Engineer: The binder covers a patch of helix, strand and loop on a DUF4440 domain-containing protein from Marispirochaeta.

The target sequence is: MTDTNGISKKELIAREELLLNKGIRNDREQINRIVEENCIEIDEHGRKAYSSKAGLEKLDGVFYISDTASEMIMLSEDTALLLYEAVKTKNNSRTKANCSSIWKSTNGEWKVIFHQRTNLRE

The starting nanobody is: EVQLVESGGGLVQTGGSLRLSCTASGSLSKIKRIGWYRQVPGTQYELVAGIYTETLIAYEDSVKGRFTISRDNAKNTLYLQMNSLKPEDTGMYYCAGIEEGKDDLSWGQGTQVTVSS

Co-folded model of the target and the binder:
Amino acid sequence: MTDTNGISKKELIAREELLLNKGIRNDREQINRIVEENCIEIDEHGRKAYSSKAGLEKLDGVFYISDTASEMIMLSEDTALLLYEAVKTKNNSRTKANCSSIWKSTNGEWKVIFHQRTNLRE
Amino acid sequence: EVQLVESGGGLVQTGGSLRLSCTASGSLSKIKRIGWYRQVPGTQYELVAGIYTETLIAYEDSVKGRFTISRDNAKNTLYLQMNSLKPEDTGMYYCAGIEEGKDDLSWGQGTQVTVSS
Repeated sequence: MTDTNGISKKELIAREELLLNKGIRNDREQINRIVEENCIEIDEHGRKAYSSKAGLEKLDGVFYISDTASEMIMLSEDTALLLYEAVKTKNNSRTKANCSSIWKSTNGEWKVIFHQRTNLRE
Repeated sequence: EVQLVESGGGLVQTGGSLRLSCTASGSLSKIKRIGWYRQVPGTQYELVAGIYTETLIAYEDSVKGRFTISRDNAKNTLYLQMNSLKPEDTGMYYCAGIEEGKDDLSWGQGTQVTVSS
């Protein structure tokens, strides 16, 4: 693990991909370790919600994050902006979304506090 | 390009066990967030189990406690131990992950699991 202040882009991307997959978003114990209680989400339709509960519904398809289209910007010693491209594969069709998230460390525990997804037109 | 080949599927009765294997043509350690996916007839692909980091291993709710994902980098092999199988576990099982430096998910060809009542 290579990081500044105990977190790496590789670690954050893995957490994001874990959160994108439906079965894992139902694991409350894991969710609580990586998602802040009142995390703000803005979905692909521009609707705002608090908490990760919005992702507990069944999602169609397989989601993954492109290995070459991600960037982490440290905003401070305890705050990081993550930018990445997520891909959804469904019935041999692929759609892409640009995502942004803000991760904050409290006592060495990094949790997402903000996430926004914007679908790309193919 | 890494190629993934699954094996170990078959027909088993309810309550039985199977162990699936996925062998990589290159180094398995170069494939990120590798996991097992399944497609039940008439449905979309869904994640069964995934290794996201050394400490983030996750399971779909309906298989938690019954299935175990593991990998052996020395053997270039990913495993799925499937216990207490149920008819709803029937489907085509695939291993997949992201090869370093690639933008696409690498999929195997799949192995059929059929659980009879």

What is that surface like?

Analyst: It mixes hydrophobic target residues, such as L18, I24, V62 and Y64, with charged ones, such as E17, D67 and R94. Numbering is sequential along each chain, with no antibody scheme. Every structure and outcome here comes from computed predictions of the interface, not from measurement.

Engineer: In the binder's CDR3, D103 packs against and hydrogen-bonds to target S66 and T68. Does D103→A undermine what the starting design does well?

Analyst: No, it is predicted to build on it. Alanine gives up those bonds and only grazes the target around S66 to T68. Removing a negative charge near target D67 may outweigh the loss. The mutation is carried forward.

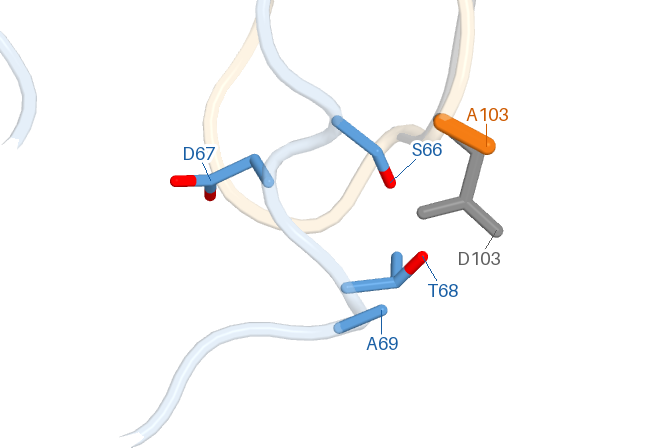
D103→A near target S66, D67 and T68, with the old side chain gray, the new one orange and target residues blue. Throughout, dashed lines are the polar contacts of just the one model drawn; the text counts only contacts that most of the models share.

Engineer: Y52 in CDR2 lies against target A14, E17 and L18 and hydrogen-bonds to N21. Would Y52→F hurt the modelled grip?

Analyst: Yes, predicted binding is far weaker, so tyrosine stays. Phenylalanine keeps target E17 and L18 but loses A14 and N21, although binder A58 gains contact with target I24. The hydroxyl may help seat the ring, so the lost bond need not be the whole explanation.

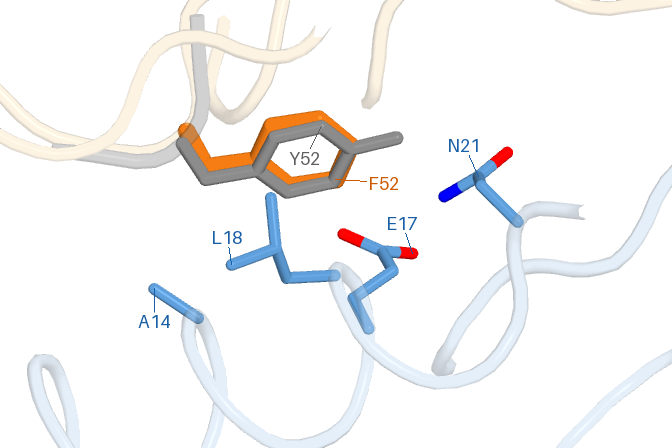
Y52→F beside target A14, E17, L18 and N21.

Engineer: Take R33→I, I57→V, G101→R and L105→F together. R33 in CDR1 touches target A14, salt-bridges to E17 and hydrogen-bonds to the I65 backbone. Binder I57 grazes target Q30, the G101 backbone bonds to target D67, and L105 rests on target Y64. Is predicted binding tighter or looser?

Analyst: Looser in the model, and the mutant is dropped. The pose changes: I33 meets target E11 and R15, F105 meets target K10 and A14, the V57 backbone bonds to target Q30, and R101 has no steady partner. Losing the R33 anchor may cause the shift, but this mutant cannot single it out.

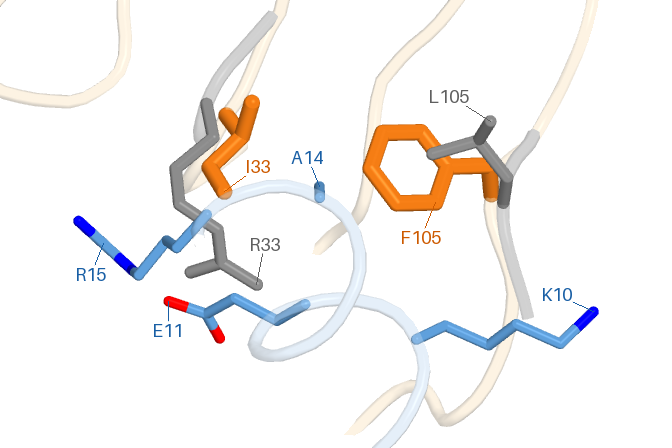
R33→I and L105→F near target K10, E11, A14 and R15, with the earlier binder laid onto the mutant's pose.

Engineer: K32 in CDR1 forms a salt bridge with target D67. How does K32→L alter the interaction?

Analyst: The predicted interaction is enhanced, and L32 joins A103 in the best design so far. Leucine still packs against target D67, while binder E100 gains a salt bridge to target K10. The old bridge was perhaps worth little, as is common when water competes for the charges.

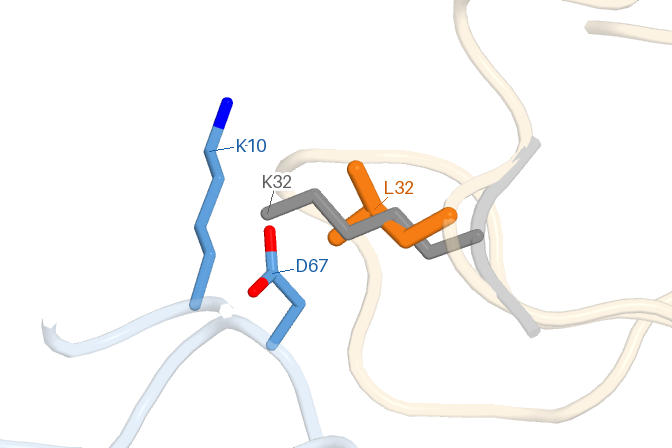
K32→L with target K10 and D67.

Engineer: G101 in CDR3 hydrogen-bonds to target D67 through its backbone. Does G101→N undermine the interface?

Analyst: No, it keeps pace in the prediction. Asparagine makes the same bond, presumably because that requires no particular side chain. With nothing gained, glycine stays.

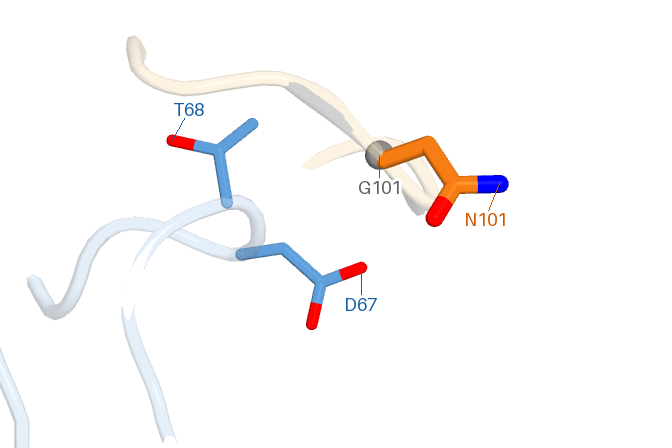
G101→N beside target D67 and T68.

Engineer: Binder A103 only brushes target Y64, S66, D67 and T68. Would A103→P hurt the modelled grip?

Analyst: No, binding is expected to hold steady. Proline rests against target T68, and binder D104 adds packing with target Y64. The loop seems to accept either small, uncharged residue, and alanine is retained.

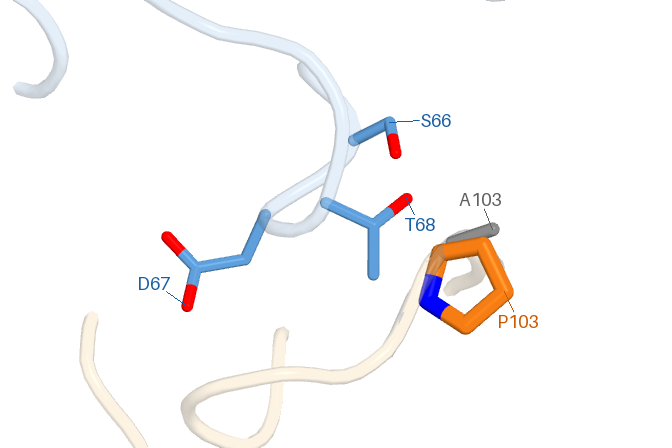
A103→P beside target S66, D67 and T68.

Engineer: Consider Y59→F, I98→F, E100→K and D104→Q. Binder Y59 grazes target I24, and I98 skims target Y64, I65 and D67. E100 pairs with target K10, while D104 hydrogen-bonds to target Y64 and salt-bridges to R94. Tighter or looser in the model?

Analyst: Much looser, by prediction, so none is kept. F59 grazes target G23, F98 presses on target S66 and D67, K100 sits against the like-charged target K10, and Q104 hardly reaches its old partners. Binder L32 and G101 also lose target D67, and L47 loses target N21. Added bulk and repulsion may unsettle CDR3, though the causes cannot be separated.

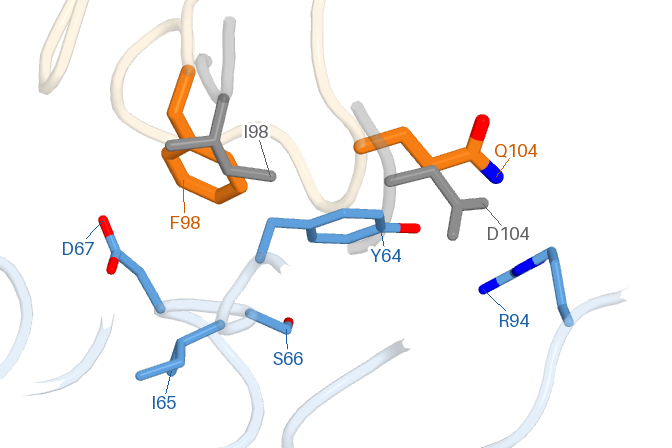
I98→F and D104→Q among target Y64, S66, D67 and R94.

Engineer: Binder T55 has no steady contact, A58 touches target I24, K102 bonds backbone to backbone with target D67, and L105 lies on target Y64. How do T55→G, A58→G, K102→R and L105→M together alter the interaction?

Analyst: They leave the predicted interaction about the same and are not adopted. R102 and M105 preserve the old contacts, which may explain why. G55 grazes target Q30, and G58 grazes target L18 and I24. Binder Y52 loses its bond to target N21 without evident net cost.

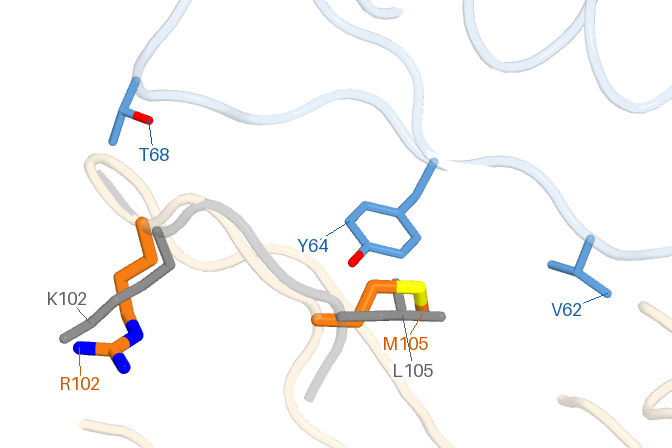
K102→R and L105→M near target V62, Y64 and T68.

Engineer: I57 in CDR2 scarcely reaches target Q30. Does I57→Y undermine the best design so far?

Analyst: No, it is predicted to keep pace, and isoleucine stays. Tyrosine bonds to target Q30 through its backbone, so the ring probably contributes little.

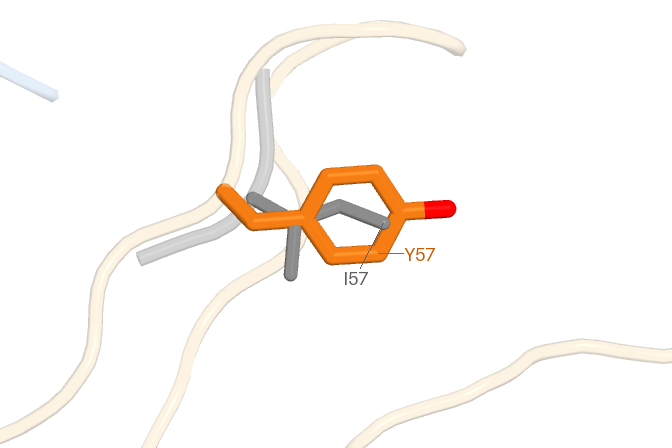
I57→Y, with no target residue near enough to draw.

Engineer: E100 in CDR3 has that salt bridge to target K10. Would E100→R hurt the modelled grip?

Analyst: No, predicted binding holds steady. Arginine loses the bridge and only brushes target D67, which suggests the bridge is dispensable and is a doubtful explanation for the gain from K32→L. Glutamate stays.

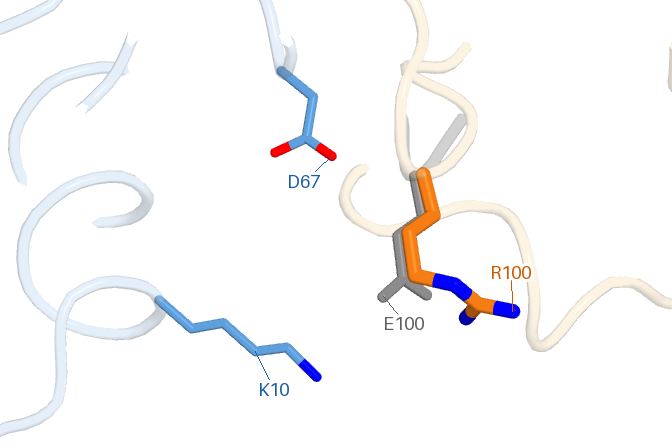
E100→R with target K10 and D67.

Engineer: Now take R33→L, Y52→F, T53→S and I57→L. Binder R33 holds target A14, E17 and I65, and Y52 contacts target A14, E17, L18 and N21. T53 and I57 graze target A14 and Q30, respectively. Is computed binding tighter or looser?

Analyst: Far looser in the prediction, and the mutant is discarded. It has no reliable placement on the target, so there are no contacts to interpret. Y52→F is already damaging alone, and losing the arginine plausibly adds to that.

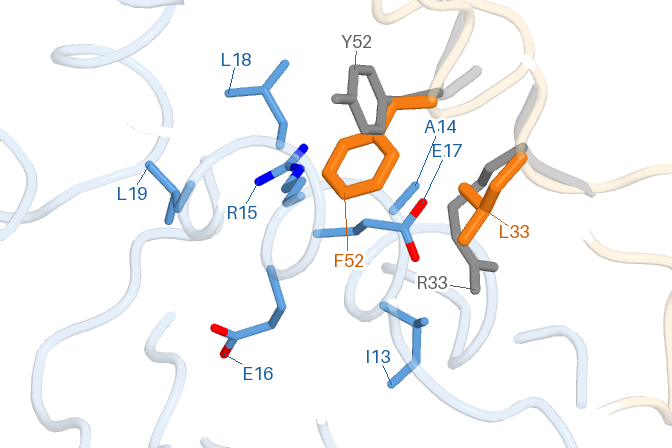
Y52→F and R33→L laid onto the earlier design's pose, near target A14, E17 and L18.

Engineer: D104 in CDR3 hydrogen-bonds to target Y64 and salt-bridges to R94. How does D104→Y alter the interaction?

Analyst: The computed interaction is essentially as strong, so aspartate stays. Tyrosine packs against target Y64, V87, R94 and K96 and hydrogen-bonds to K96. The binder's L105 backbone gains a bond to target Y64, while E100 loses target K10. New packing may offset the lost polar contacts.

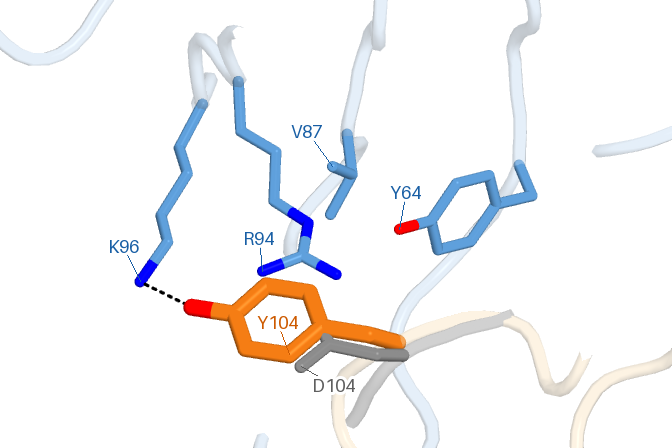
D104→Y among target Y64, V87, R94 and K96.

Engineer: Back at binder I57, with its faint touch on target Q30, does I57→F undermine anything?

Analyst: No, the prediction stays level, and the mutation is not kept. Like tyrosine, phenylalanine bonds to target Q30 through its backbone, again suggesting that this side chain matters little.

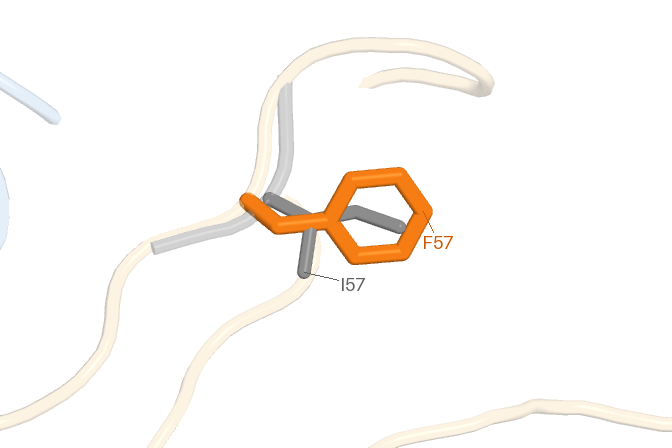
I57→F, with no target residue near enough to draw.

Engineer: Binder Y52 sits against target A14, E17, L18 and N21, and T53 grazes target A14. G101 bonds to target D67, and L105 lies on target Y64. Would combining Y52→R, T53→M, G101→K and L105→W hurt the modelled grip?

Analyst: Yes, predicted binding weakens greatly, and the mutant is set aside. No trustworthy pose emerges, so contacts cannot explain the result. Losing the Y52 ring is a reasonable suspect, but the other mutations all add bulk and could contribute.

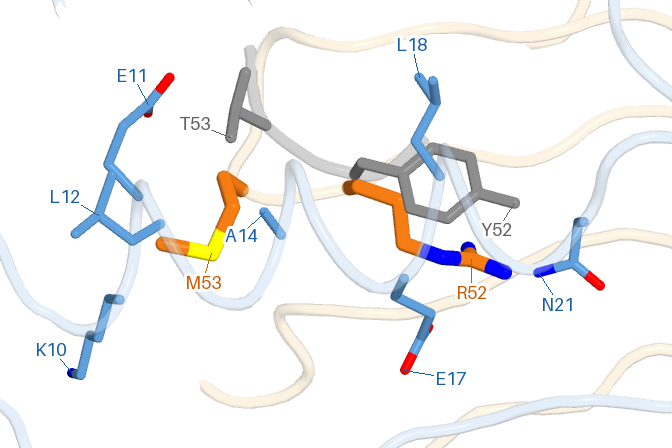
Y52→R and T53→M laid onto the earlier design's pose, near target A14, E17, L18 and N21.

Engineer: Binder R33 packs against target A14, pairs with E17 and bonds to the I65 backbone. Tighter or looser predicted binding after R33→K?

Analyst: Much looser in the model, so arginine stays. Lysine keeps the bridge to target E17 but loses A14 and I65, and binder L32 loses target D67. Charge alone appears insufficient: arginine's broad guanidinium group can probably link helix and strand in a way that lysine's amine cannot.

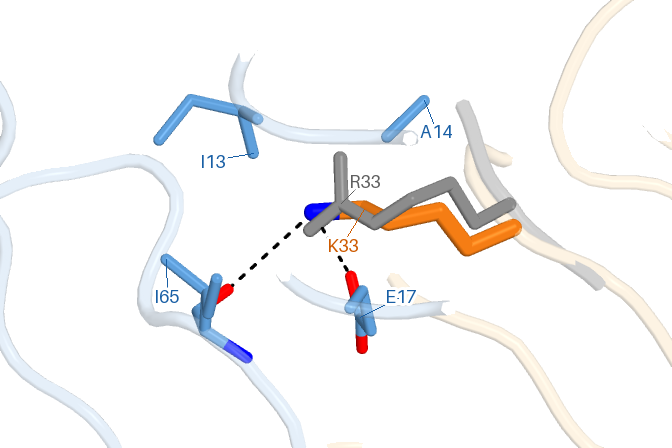
R33→K with target I13, A14, E17 and I65.

Engineer: Starting from those same contacts with target A14, E17 and I65, how does R33→L alone alter the interaction?

Analyst: The predicted interaction is sharply diminished, and the mutation is rejected. There is no dependable pose to inspect, but leucine's side chain offers neither charge nor hydrogen bonds, which likely removes the anchor.

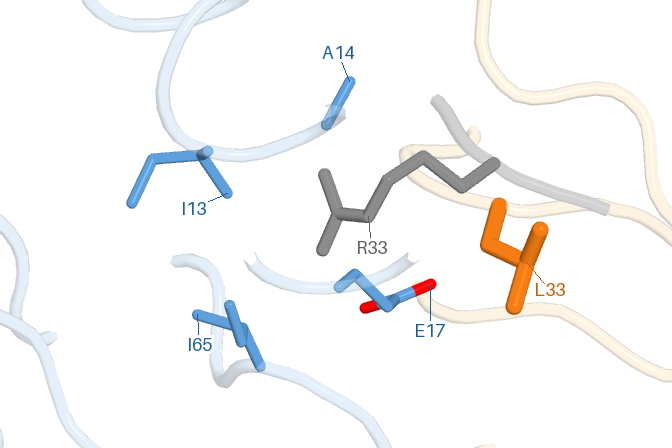
R33→L laid onto the earlier design's pose, near target A14, E17 and I65.

Engineer: Binder A58 rests on target I24, which Y59 only grazes. K102 shares a backbone bond with target D67, and L105 covers target Y64. Do A58→G, Y59→H, K102→R and L105→M together undermine the best design so far?

Analyst: No, they are predicted to build on it, and all are carried forward. The H59 backbone bonds to target N26, G58 skims target L18 and I24, and R102 and M105 keep the old contacts. Binder Y52 again loses its bond to target N21, so that bond seems inessential. The similar mutant with T55→G in place of Y59→H only keeps pace, which points to histidine, though keeping T55 could also matter.

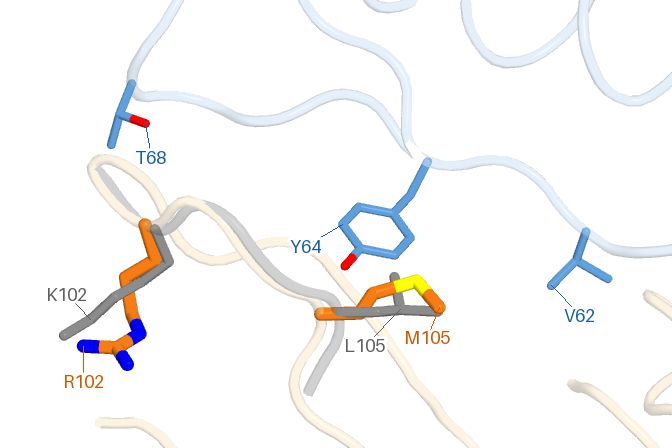
K102→R and L105→M beside target V62, Y64 and T68.

Engineer: Binder D104 still bonds to target Y64 and pairs with R94. Would D104→T hurt the modelled grip?

Analyst: No, binding is expected to hold steady. Threonine only brushes those residues, and framework Q44 loses a hydrogen bond to target D60. These polar contacts apparently add little net benefit. Aspartate stays.

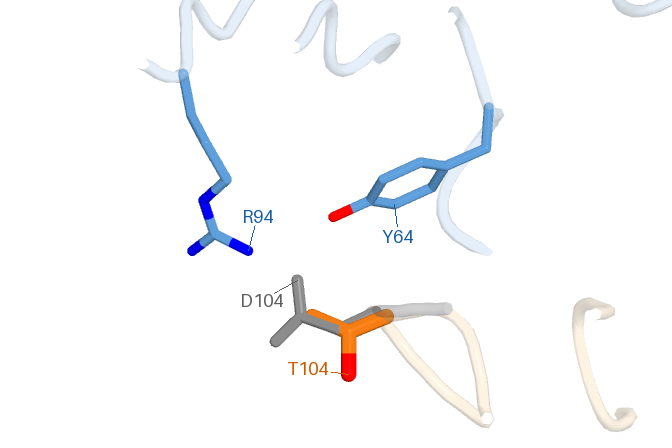
D104→T beside target Y64 and R94.

Engineer: Which design comes out best overall?

Analyst: The one with K32→L, A58→G, Y59→H, K102→R, D103→A and L105→M. It is predicted to bind far better than the start, with a confidently modelled interface.

Its sequence is: EVQLVESGGGLVQTGGSLRLSCTASGSLSKILRIGWYRQVPGTQYELVAGIYTETLIGHEDSVKGRFTISRDNAKNTLYLQMNSLKPEDTGMYYCAGIEEGRADMSWGQGTQVTVSS

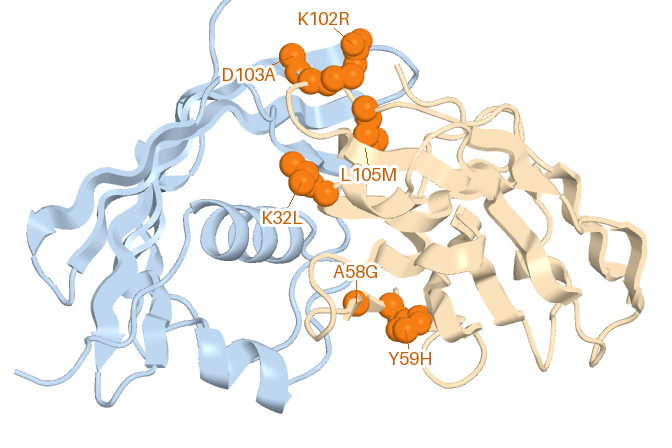
The final complex, with the target pale blue, the binder pale orange and side chains that differ from the start as orange spheres.

Engineer: What does this target want from a binder?

Analyst: Above all, the predictions favor arginine at binder position 33, linking target E17 to the I65 backbone, and tyrosine at 52, lying along the target helix. Near target D67, they prefer leucine to lysine at binder position 32, and a small, uncharged residue to aspartate at 103. Histidine at 59 is favored in combination with its accompanying mutations.

Around these, binder positions 57, 59, 101 and 102 supply backbone hydrogen bonds, while I98 and leucine or methionine at 105 cover target Y64. Framework Y37 and L47 cover target V62 and I24, though no mutant tests them. Binder positions 57, 100, 101 and 104 tolerate the single mutations tried, even where a salt bridge disappears. The predictions argue against replacing binder R33 or Y52, even with close relatives such as lysine or phenylalanine, and suggest caution about changing bulk and charge together across CDR3.